# Engineering an antibody Fv against the BAZ1A bromodomain

The target is the bromodomain of BAZ1A (UniProt Q9NRL2): GGVHELSAFEQLVVELVRHDDSWPFLKLVSKIQVPDYYDIIKKPIALNIIREKVNKCEYKLASEFIDDIELMFSNCFEYNPRNTSEAKAGTRLQAFFHIQAQKL

The starting heavy chain (HC) and light chain (LC), each numbered sequentially, are: VH: QVQLQESGPGLVKPSQTLSLTCTVSGYSISSGYYWHWIRQHPGKGLEWIGSIHRSGDTDYNPSLKSLVTISADTSKNQFSLKLSSVTAADTAVYYCARTDYYWGSHRYGMDVWGQGTTVTVSS VL: DIQMTQSPSSVSASVGDRVTITCKASQSISSYVAWYQQKPGKAPEPLIYDASSLESGVPSRFSGSGSGTDFTLTISSLQPEDFATYYCQQFYSEPYTFGQGTKLEIK

The two are predicted to dock like this:
Amino acid sequence: GGVHELSAFEQLVVELVRHDDSWPFLKLVSKIQVPDYYDIIKKPIALNIIREKVNKCEYKLASEFIDDIELMFSNCFEYNPRNTSEAKAGTRLQAFFHIQAQKL
Amino acid sequence: QVQLQESGPGLVKPSQTLSLTCTVSGYSISSGYYWHWIRQHPGKGLEWIGSIHRSGDTDYNPSLKSLVTISADTSKNQFSLKLSSVTAADTAVYYCARTDYYWGSHRYGMDVWGQGTTVTVSS
Amino acid sequence: DIQMTQSPSSVSASVGDRVTITCKASQSISSYVAWYQQKPGKAPEPLIYDASSLESGVPSRFSGSGSGTDFTLTISSLQPEDFATYYCQQFYSEPYTFGQGTKLEIK
């Protein structure tokens, strides 16, 4: 990652956050609201954490950035059945991400 | 101010297709998050029929899935319900409704409803 | 399907009373509950979204609480215009089911 890659990661994260299906992914899932989440999901991650990692230049390769975003979606689909509002939002946001990631 | 108004025939014969349109004013349907159809049988509770997402994706109540089509026409600022092969059991008041989106905070539920239109299925 | 069970089915109360209506989900649904008020001959009107957030224009005497399976709508001091039927709805998974309703009547 040079300066151009870091700018591209930031631009992509901003586009994900602005997307209307980002609402399940903005912050980590609340243990109070979803008591069993952290029993099932062992590598939790959210857009605010990914954005912070971009800001701190913690991604050395585009693949590392992509892996964290894909982990975020994988967690969503692992925890949430297909017919849930969260899984539907995840499906649409992931499709949007795949289009945007072609620009990397 | 957002307003939703249902329109369509009030009387439909059994086995025909019920066709309803929701006209939206004061707001673009392309800006909404979900657009819904709900019905209420006489003296009974509410039943979600289905929804269309702003992307065009549709979700239907599994009990009606093979019979229901929901579509949107952004040029007319309308979305529509078609329910095929109707029976007397489909007699109800039909409502359209919106779920809006607000960045950083997602409102769950149906924040604006139409006035409802009564549909009777009778020979 | 997620069943939403409201209690009570009806309640008689006087102006000024505190009224509590409950809604129980057949499985955990996080906070994905909305509440509606419906007057005879009228469409439902939104009251609460996301279990506890007041819709715009809704009087502060209305409040919602709960997460998981148990949710509550409270009217702190009943007014004449509050006599209506109240419904909860889950928005967690399809089909987005409603409770059977609670009719609030004047005593």
């Amino acid at each position: 990652g040079g300066v151009h890659e870091l700018s591209a990661f930031e631009q992509l994260v901003v586009e994900l956050v602005r997307h209307d299906d980002s609402w399940p992914f903005l912050k980590l899932v609340s243990k109070i609201q979803v008591p069993d989440y952290y029993d099932i999901i062992k590598k939790p991650i959210a857009l605010n954490i990914i954005r912070e990692k971009v800001n701190k230049c913690e991604y050395k390769l585009a693949s590392e950035f992509i892996d964290d975003i894909e982990l975020m979606f994988s967690n969503c689909f692992e925890y949430n059945p297909r017919n849930t509002s969260e899984a539907k939002a995840g499906t649409r946001l992931q499709a949007f991400f795949h289009i945007q990631a072609q620009k990397l | 101010q957002v307003q939703l108004q249902e329109s369509g025939p009030g009387l439909v014969k059994p086995s025909q297709t019920l066709s309803l349109t929701c006209t939206v004013s004061g707001y673009s349907i392309s800006s909404g998050y979900y657009w819904h159809w709900i019905r209420q049988h006489p003296g009974k509770g509410l039943e979600w029929i289905g929804s269309i997402h702003r992307s065009g994706d549709t979700d239907y109540n599994p009990s009606l899935k093979s019979l229901v089509t929901i579509s949107a026409d952004t040029s007319k600022n309308q979305f529509s319900l078609k329910l095929s092969s109707v029976t007397a059991a489909d007699t109800a008041v039909y409502y359209c409704a919106r779920t809006d989106y607000y960045w950083g905070s997602h409102r769950y539920g149906m924040d604006v409803w139409g006035q409802g239109t009564t549909v009777t299925v009778s020979s | 399907d997620i069943q939403m069970t409201q209690s009570p089915s009806s309640v008689s109360a006087s102006v000024g009373d505190r009224v509590t209506i409950t809604c129980k989900a057949s499985q955990s649904i996080s906070s994905y509950v909305a509440w509606y008020q419906q007057k005879p001959g009228k469409a439902p009107e939104p009251l609460i979204y996301d279990a506890s957030s007041l819709e715009s224009g809704v009087p502060s005497r209305f409040s919602g609480s709960g997460s998981g399976t148990d949710f509550t709508l409270t009217i702190s001091s009943l007014q004449p215009e509050d006599f209506a039927t109240y419904y909860c709805q889950q928005f967690y998974s399809e089909p987005y089911t409603f409770g059977q309703g609670t009719k609030l009547e004047i005593k």

All structures and binding effects described here are computed predictions, not measurements.

## LC position 94, facing target Asn83 and Lys88

The first mutant combines LC Ser31Tyr and LC Glu94Thr. Ser31 grazes target Gln33, while Glu94 hydrogen-bonds through its backbone to target Asn83 and forms a salt bridge with target Lys88. When both replacements enter the starting design, predicted binding holds steady, and neither is kept. Tyr31 rests against Gln33, and Thr94 retains the backbone bonds but loses Lys88. A gain may offset a loss, or both may matter little.

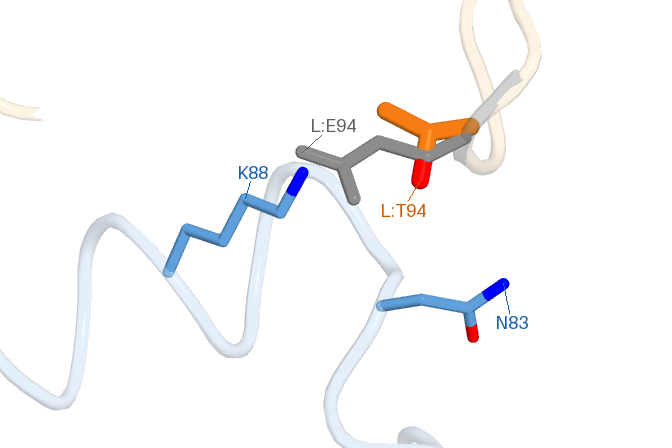
LC Glu94Thr is shown with the old side chain gray, the new one orange, and target Asn83 and Lys88 blue. Here and below, any dashes link polar atoms that lie close in one sampled model; the discussion ignores those that don't recur across predictions.

LC Glu94Ser alone replaces the same partner of Asn83 and Lys88. The mutant is set against the running best, still the starting design, and its computed binding is indistinguishable. Serine preserves the backbone bonds, and both it and LC Tyr96 hydrogen-bond to target Lys88, perhaps compensating for the salt bridge. Glu94 stays.

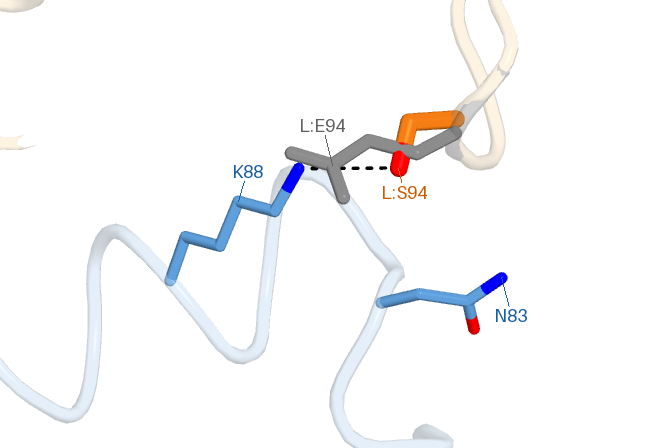
LC Glu94Ser is shown with target Asn83 and Lys88.

The next mutant pairs LC Asp50Tyr with LC Glu94Thr. Unlike Glu94, Asp50 has no lasting target contact. This mutant is predicted to bind far less strongly than the running best and is dropped. It cannot be placed reliably on the target, so contacts offer no explanation.

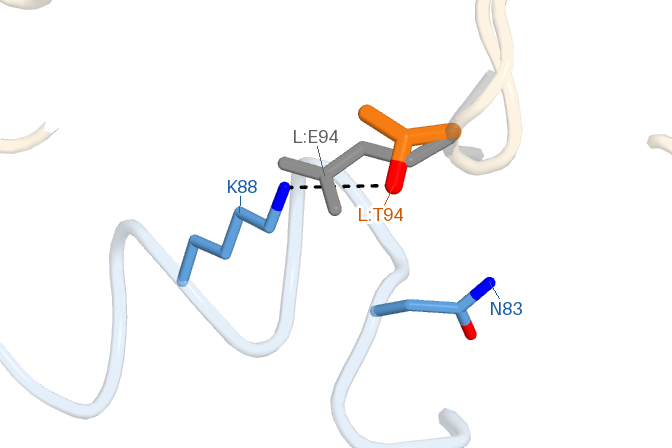
LC Glu94Thr is shown with target Asn83 and Lys88.

LC Gln27Glu, at another position without a persistent target contact, now accompanies LC Glu94Thr. When the pair is introduced, predicted binding declines sharply, and the running best stands. No dependable binding geometry emerges. Because Thr94 is tolerated alongside Tyr31, suspicion falls on Glu27 or on the combination.

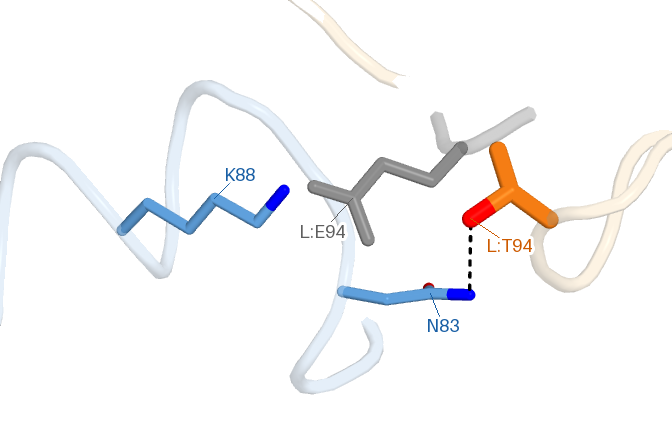
Target Asn83 and Lys88 appear beside LC Glu94Thr.

HC Asp59Glu with LC Glu94Thr alters both residues that form salt bridges with target Lys88. Set against the running best, the mutant is far inferior in computed binding and is discarded. Its placement is uncertain. Lengthening one acidic partner of the lysine while removing the other may spoil the charge pairing, but this is conjecture.

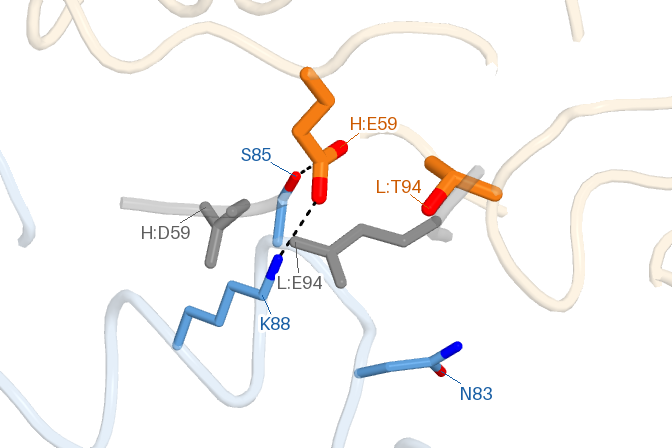
LC Glu94Thr and HC Asp59Glu are shown with target Asn83, Ser85 and Lys88.

## HC CDR3 beside target Val17 and Arg18

HC Trp103Tyr is combined with LC Glu94Thr. Trp103 lies against target Val17 and Arg18 and hydrogen-bonds to the Val17 backbone. The mutant is predicted to bind more strongly than the running best and takes its place. Tyr103 covers the same residues without that hydrogen bond, and Thr94 holds Asn83 but releases Lys88. These contacts do not explain the gain, and neither replacement can be credited alone.

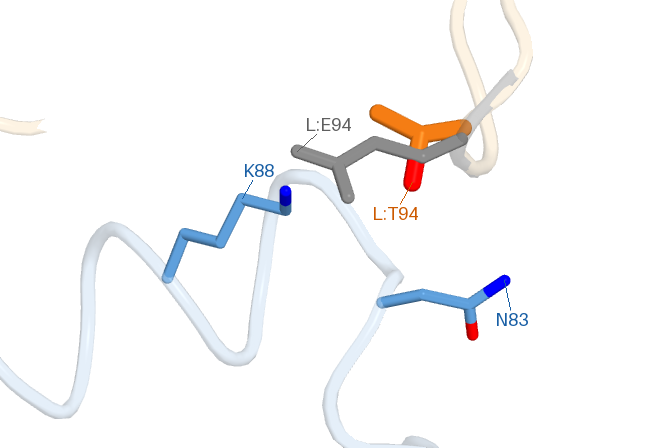
LC Glu94Thr is drawn beside target Asn83 and Lys88.

On this background come HC Tyr102Asp and HC Tyr103Trp. Tyr102 makes no stable target contact, whereas Tyr103 touches Val17 and Arg18. When both are introduced, modelled binding holds steady, and neither is retained. Asp102 is also unengaged, and Trp103 packs only against Arg18, suggesting that either ring serves at position 103.

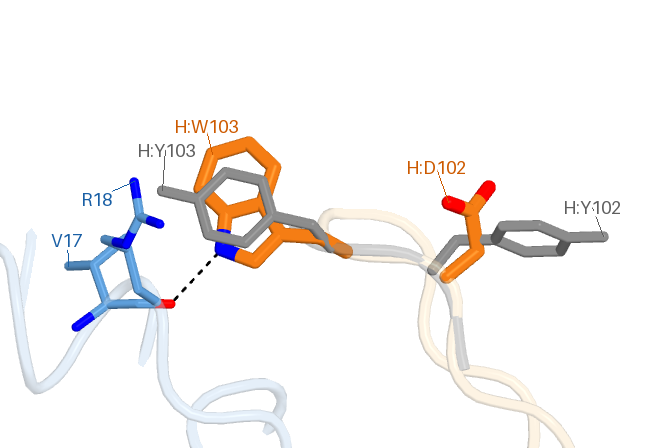
HC Tyr103Trp and Tyr102Asp are shown with target Val17 and Arg18.

## The surface around target Asp20, Trp23 and Glu86

The next mutant carries HC Tyr101Phe, LC Ser30Arg and LC Phe91Trp. Tyr101 contacts target Asp20 and Trp23, Ser30 brushes target Gln33 and Val34, and the Phe91 backbone hydrogen-bonds to target Ser85. Compared with the running best, its predicted binding is slightly superior, and all three replacements are carried forward.

Arg30 lies along Val34 and forms a salt bridge with target Glu86. Phe101 keeps only Asp20, and Trp91 preserves the backbone bond. Arginine's long, positively charged side chain plausibly suits a nonpolar patch beside an acid, although its contribution is not isolated.

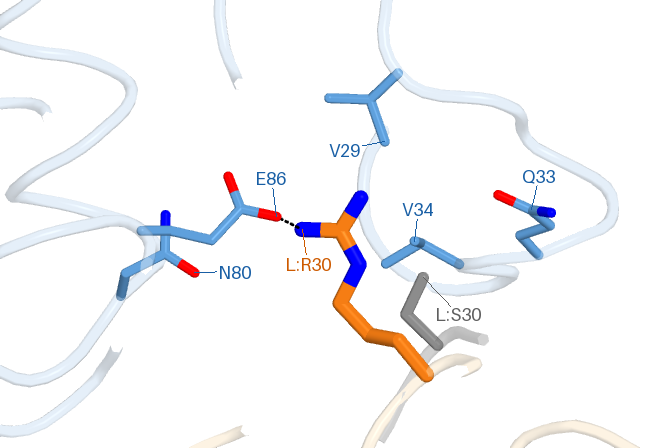
LC Ser30Arg is shown with target Val29, Gln33, Val34, Asn80 and Glu86.

HC Tyr103Trp and HC Tyr108Phe change rings that currently touch target Arg18 and Trp23, respectively. The mutant is expected to bind about as strongly as the running best and is not adopted. Trp103 spans target Arg18, His19 and Asp20, and Phe108 adds target Ser85. However, HC Tyr33 loses contacts with Asp20 and Trp23, and HC Asp59 no longer packs against Lys88, so gains and losses may cancel.

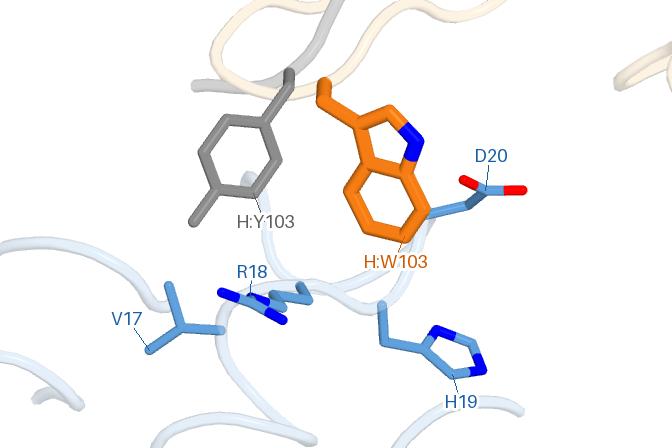
HC Tyr103Trp is shown with target Val17, Arg18, His19 and Asp20.

HC Phe101Tyr and HC Tyr103Trp restore the starting residues at positions touching target Asp20 and Arg18. When they are introduced, predicted binding is essentially unchanged, so the running best remains. Tyr101 still meets Asp20, while Trp103 adds target Val17, including its backbone, and Leu26. Neither the hydroxyl at 101 nor the broader ring at 103 brings an evident advantage.

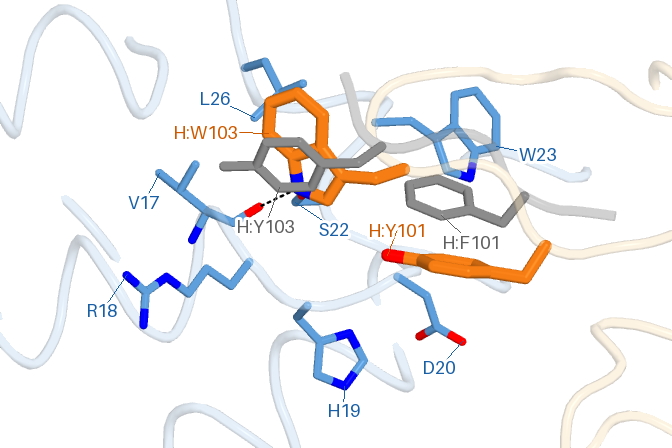
HC Tyr103Trp and Phe101Tyr are shown with target residues including Val17, Arg18, Asp20 and Leu26.

HC His106Phe and HC Tyr108Phe replace two neighbors of target Trp23. The mutant is set against the running best, and its computed binding is indistinguishable, so it is set aside. Both phenylalanines maintain the contact, which suggests that Trp23 needs ring surface more than polar groups here.

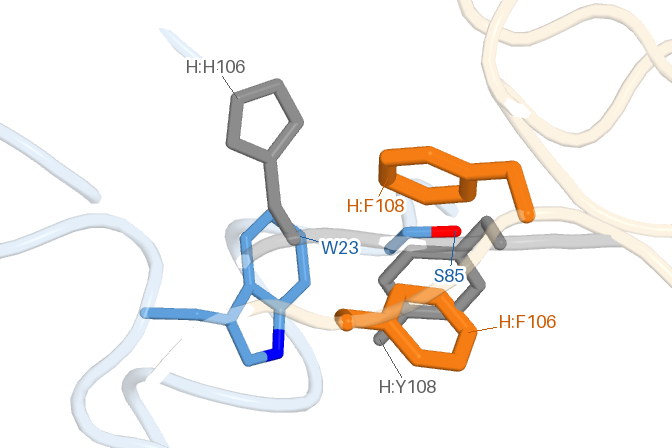
HC Tyr108Phe and His106Phe are shown with target Trp23 and Ser85.

HC His106Phe is next paired with HC Tyr102Glu. His106 leans on target Trp23, while Tyr102 has no regular target partner. The mutant is predicted to bind slightly more strongly and becomes the running best. Phe106 touches both Trp23 and target Ser85, and Glu102 stays unengaged. Broader packing may help, but Phe106 brings no gain alongside Phe108, so Glu102 or the retained Tyr108 may also matter.

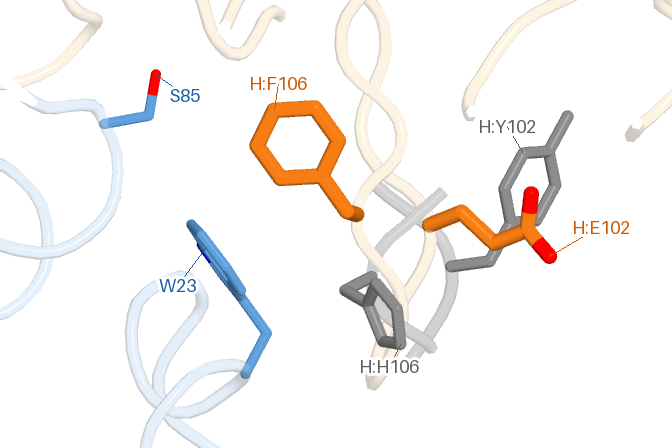
HC His106Phe and Tyr102Glu are shown with target Trp23 and Ser85.

## The CDR3 loops at target Thr84, Ser85 and Val17

HC Tyr108Phe now accompanies LC Ser93Ala. Tyr108 contacts target Trp23 and Ser85, and Ser93 sits against target Asn83 and Thr84. When the pair is introduced, modelled binding holds steady, and neither is kept. Ala93 preserves both contacts, so the serine hydroxyl seems dispensable. HC Phe108 and Phe106 lose Ser85, while HC Tyr103 gains a possibly compensating hydrogen bond to the target Arg18 backbone.

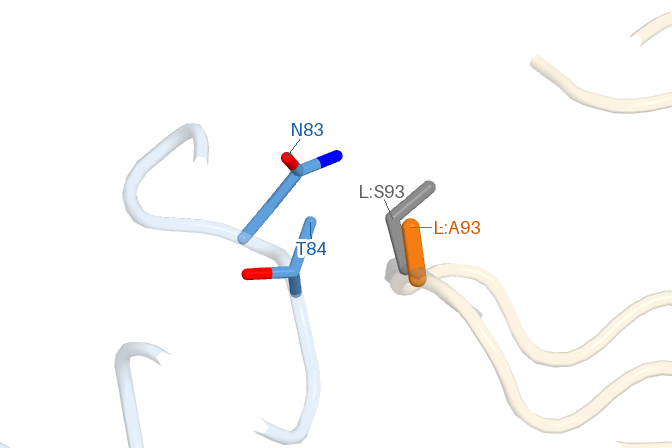
LC Ser93Ala is shown with target Asn83 and Thr84.

HC Tyr103Trp is then made alone. In this background, Tyr103 contacts target Val17 and Arg18 and hydrogen-bonds to the Val17 backbone. Against the running best, predicted binding is indistinguishable, and tyrosine stays. Trp103 keeps the bond and exchanges Arg18 for target Leu26. Other contacts shift: for example, HC Asp57 gains a salt bridge with target Arg92, while HC Tyr108 and LC Trp91 lose Ser85. The two rings appear interchangeable overall.

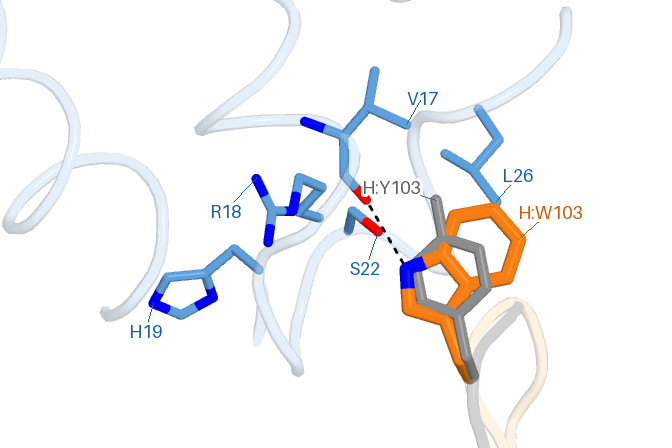
HC Tyr103Trp is shown with target Val17, Arg18, His19, Ser22 and Leu26.

HC Tyr103Trp with HC Tyr108Phe changes both the tyrosine on target Val17 and Arg18 and the one on target Trp23 and Ser85. The mutant is computed to bind about as strongly as the running best, which is retained. Trp103 adds target Leu26 and Phe108 keeps both partners, but HC Phe106 loses Ser85. Again, extra coverage at 103 seems to yield no net benefit.

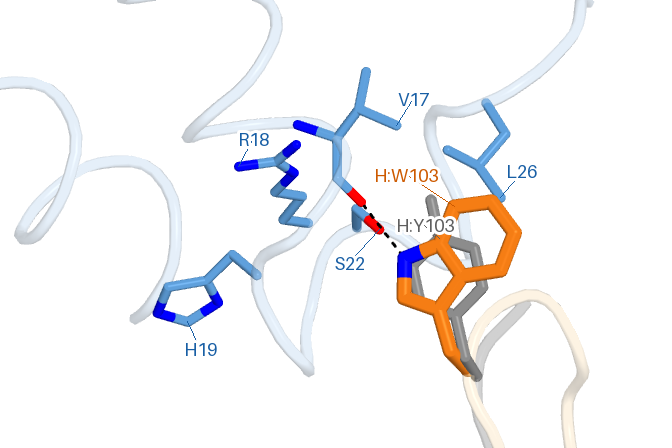
Target Val17, Arg18, His19, Ser22 and Leu26 appear with HC Tyr103Trp.

## The whole interface

The overall best design carries HC Tyr101Phe, Tyr102Glu, Trp103Tyr and His106Phe, with LC Ser30Arg, Phe91Trp and Glu94Thr. Its predicted binding is far better than that of the starting design, although its interface is modelled with only moderate confidence.

Its sequence is: VH: QVQLQESGPGLVKPSQTLSLTCTVSGYSISSGYYWHWIRQHPGKGLEWIGSIHRSGDTDYNPSLKSLVTISADTSKNQFSLKLSSVTAADTAVYYCARTDFEYGSFRYGMDVWGQGTTVTVSS VL: DIQMTQSPSSVSASVGDRVTITCKASQSIRSYVAWYQQKPGKAPEPLIYDASSLESGVPSRFSGSGSGTDFTLTISSLQPEDFATYYCQQWYSTPYTFGQGTKLEIK

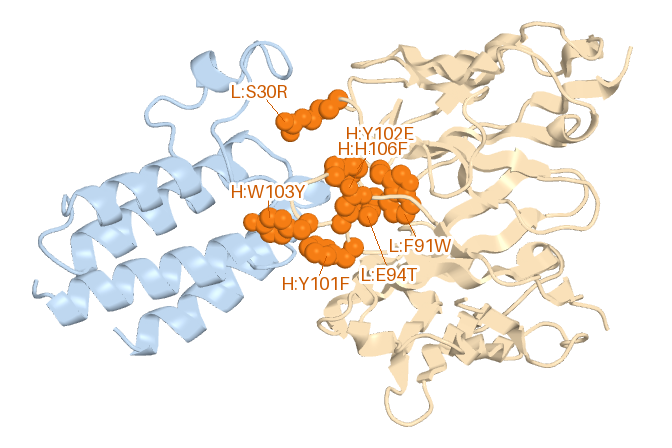
The whole complex is shown with the target pale blue, the binder pale orange, and side chains that differ from the start as orange spheres.

The predictions favor aromatic rings around target Trp23, supplied by HC Phe106, HC Tyr108 and LC Tyr32. Phenylalanine or tyrosine serves at HC 101 against target Asp20, and tyrosine or tryptophan at HC 103 beside target Val17 and Arg18. LC residues 91 to 94 hold target Asn83 to Ser85 largely through backbone hydrogen bonds, with small side chains accepted at 93 and 94.

The favored design also pairs charges: LC Arg30 with target Glu86, HC Arg54 with target Asp20, and HC Asp59 with target Lys88. HC Tyr33 hydrogen-bonds to target Asp21, and HC Tyr34 and His53 to target Arg92, although these three and Arg54 are never varied.

The predictions argue against combining LC Thr94 with HC Asp59Glu, LC Asp50Tyr or LC Gln27Glu. The two LC cases warn that a position without a steady target contact is not necessarily free to change.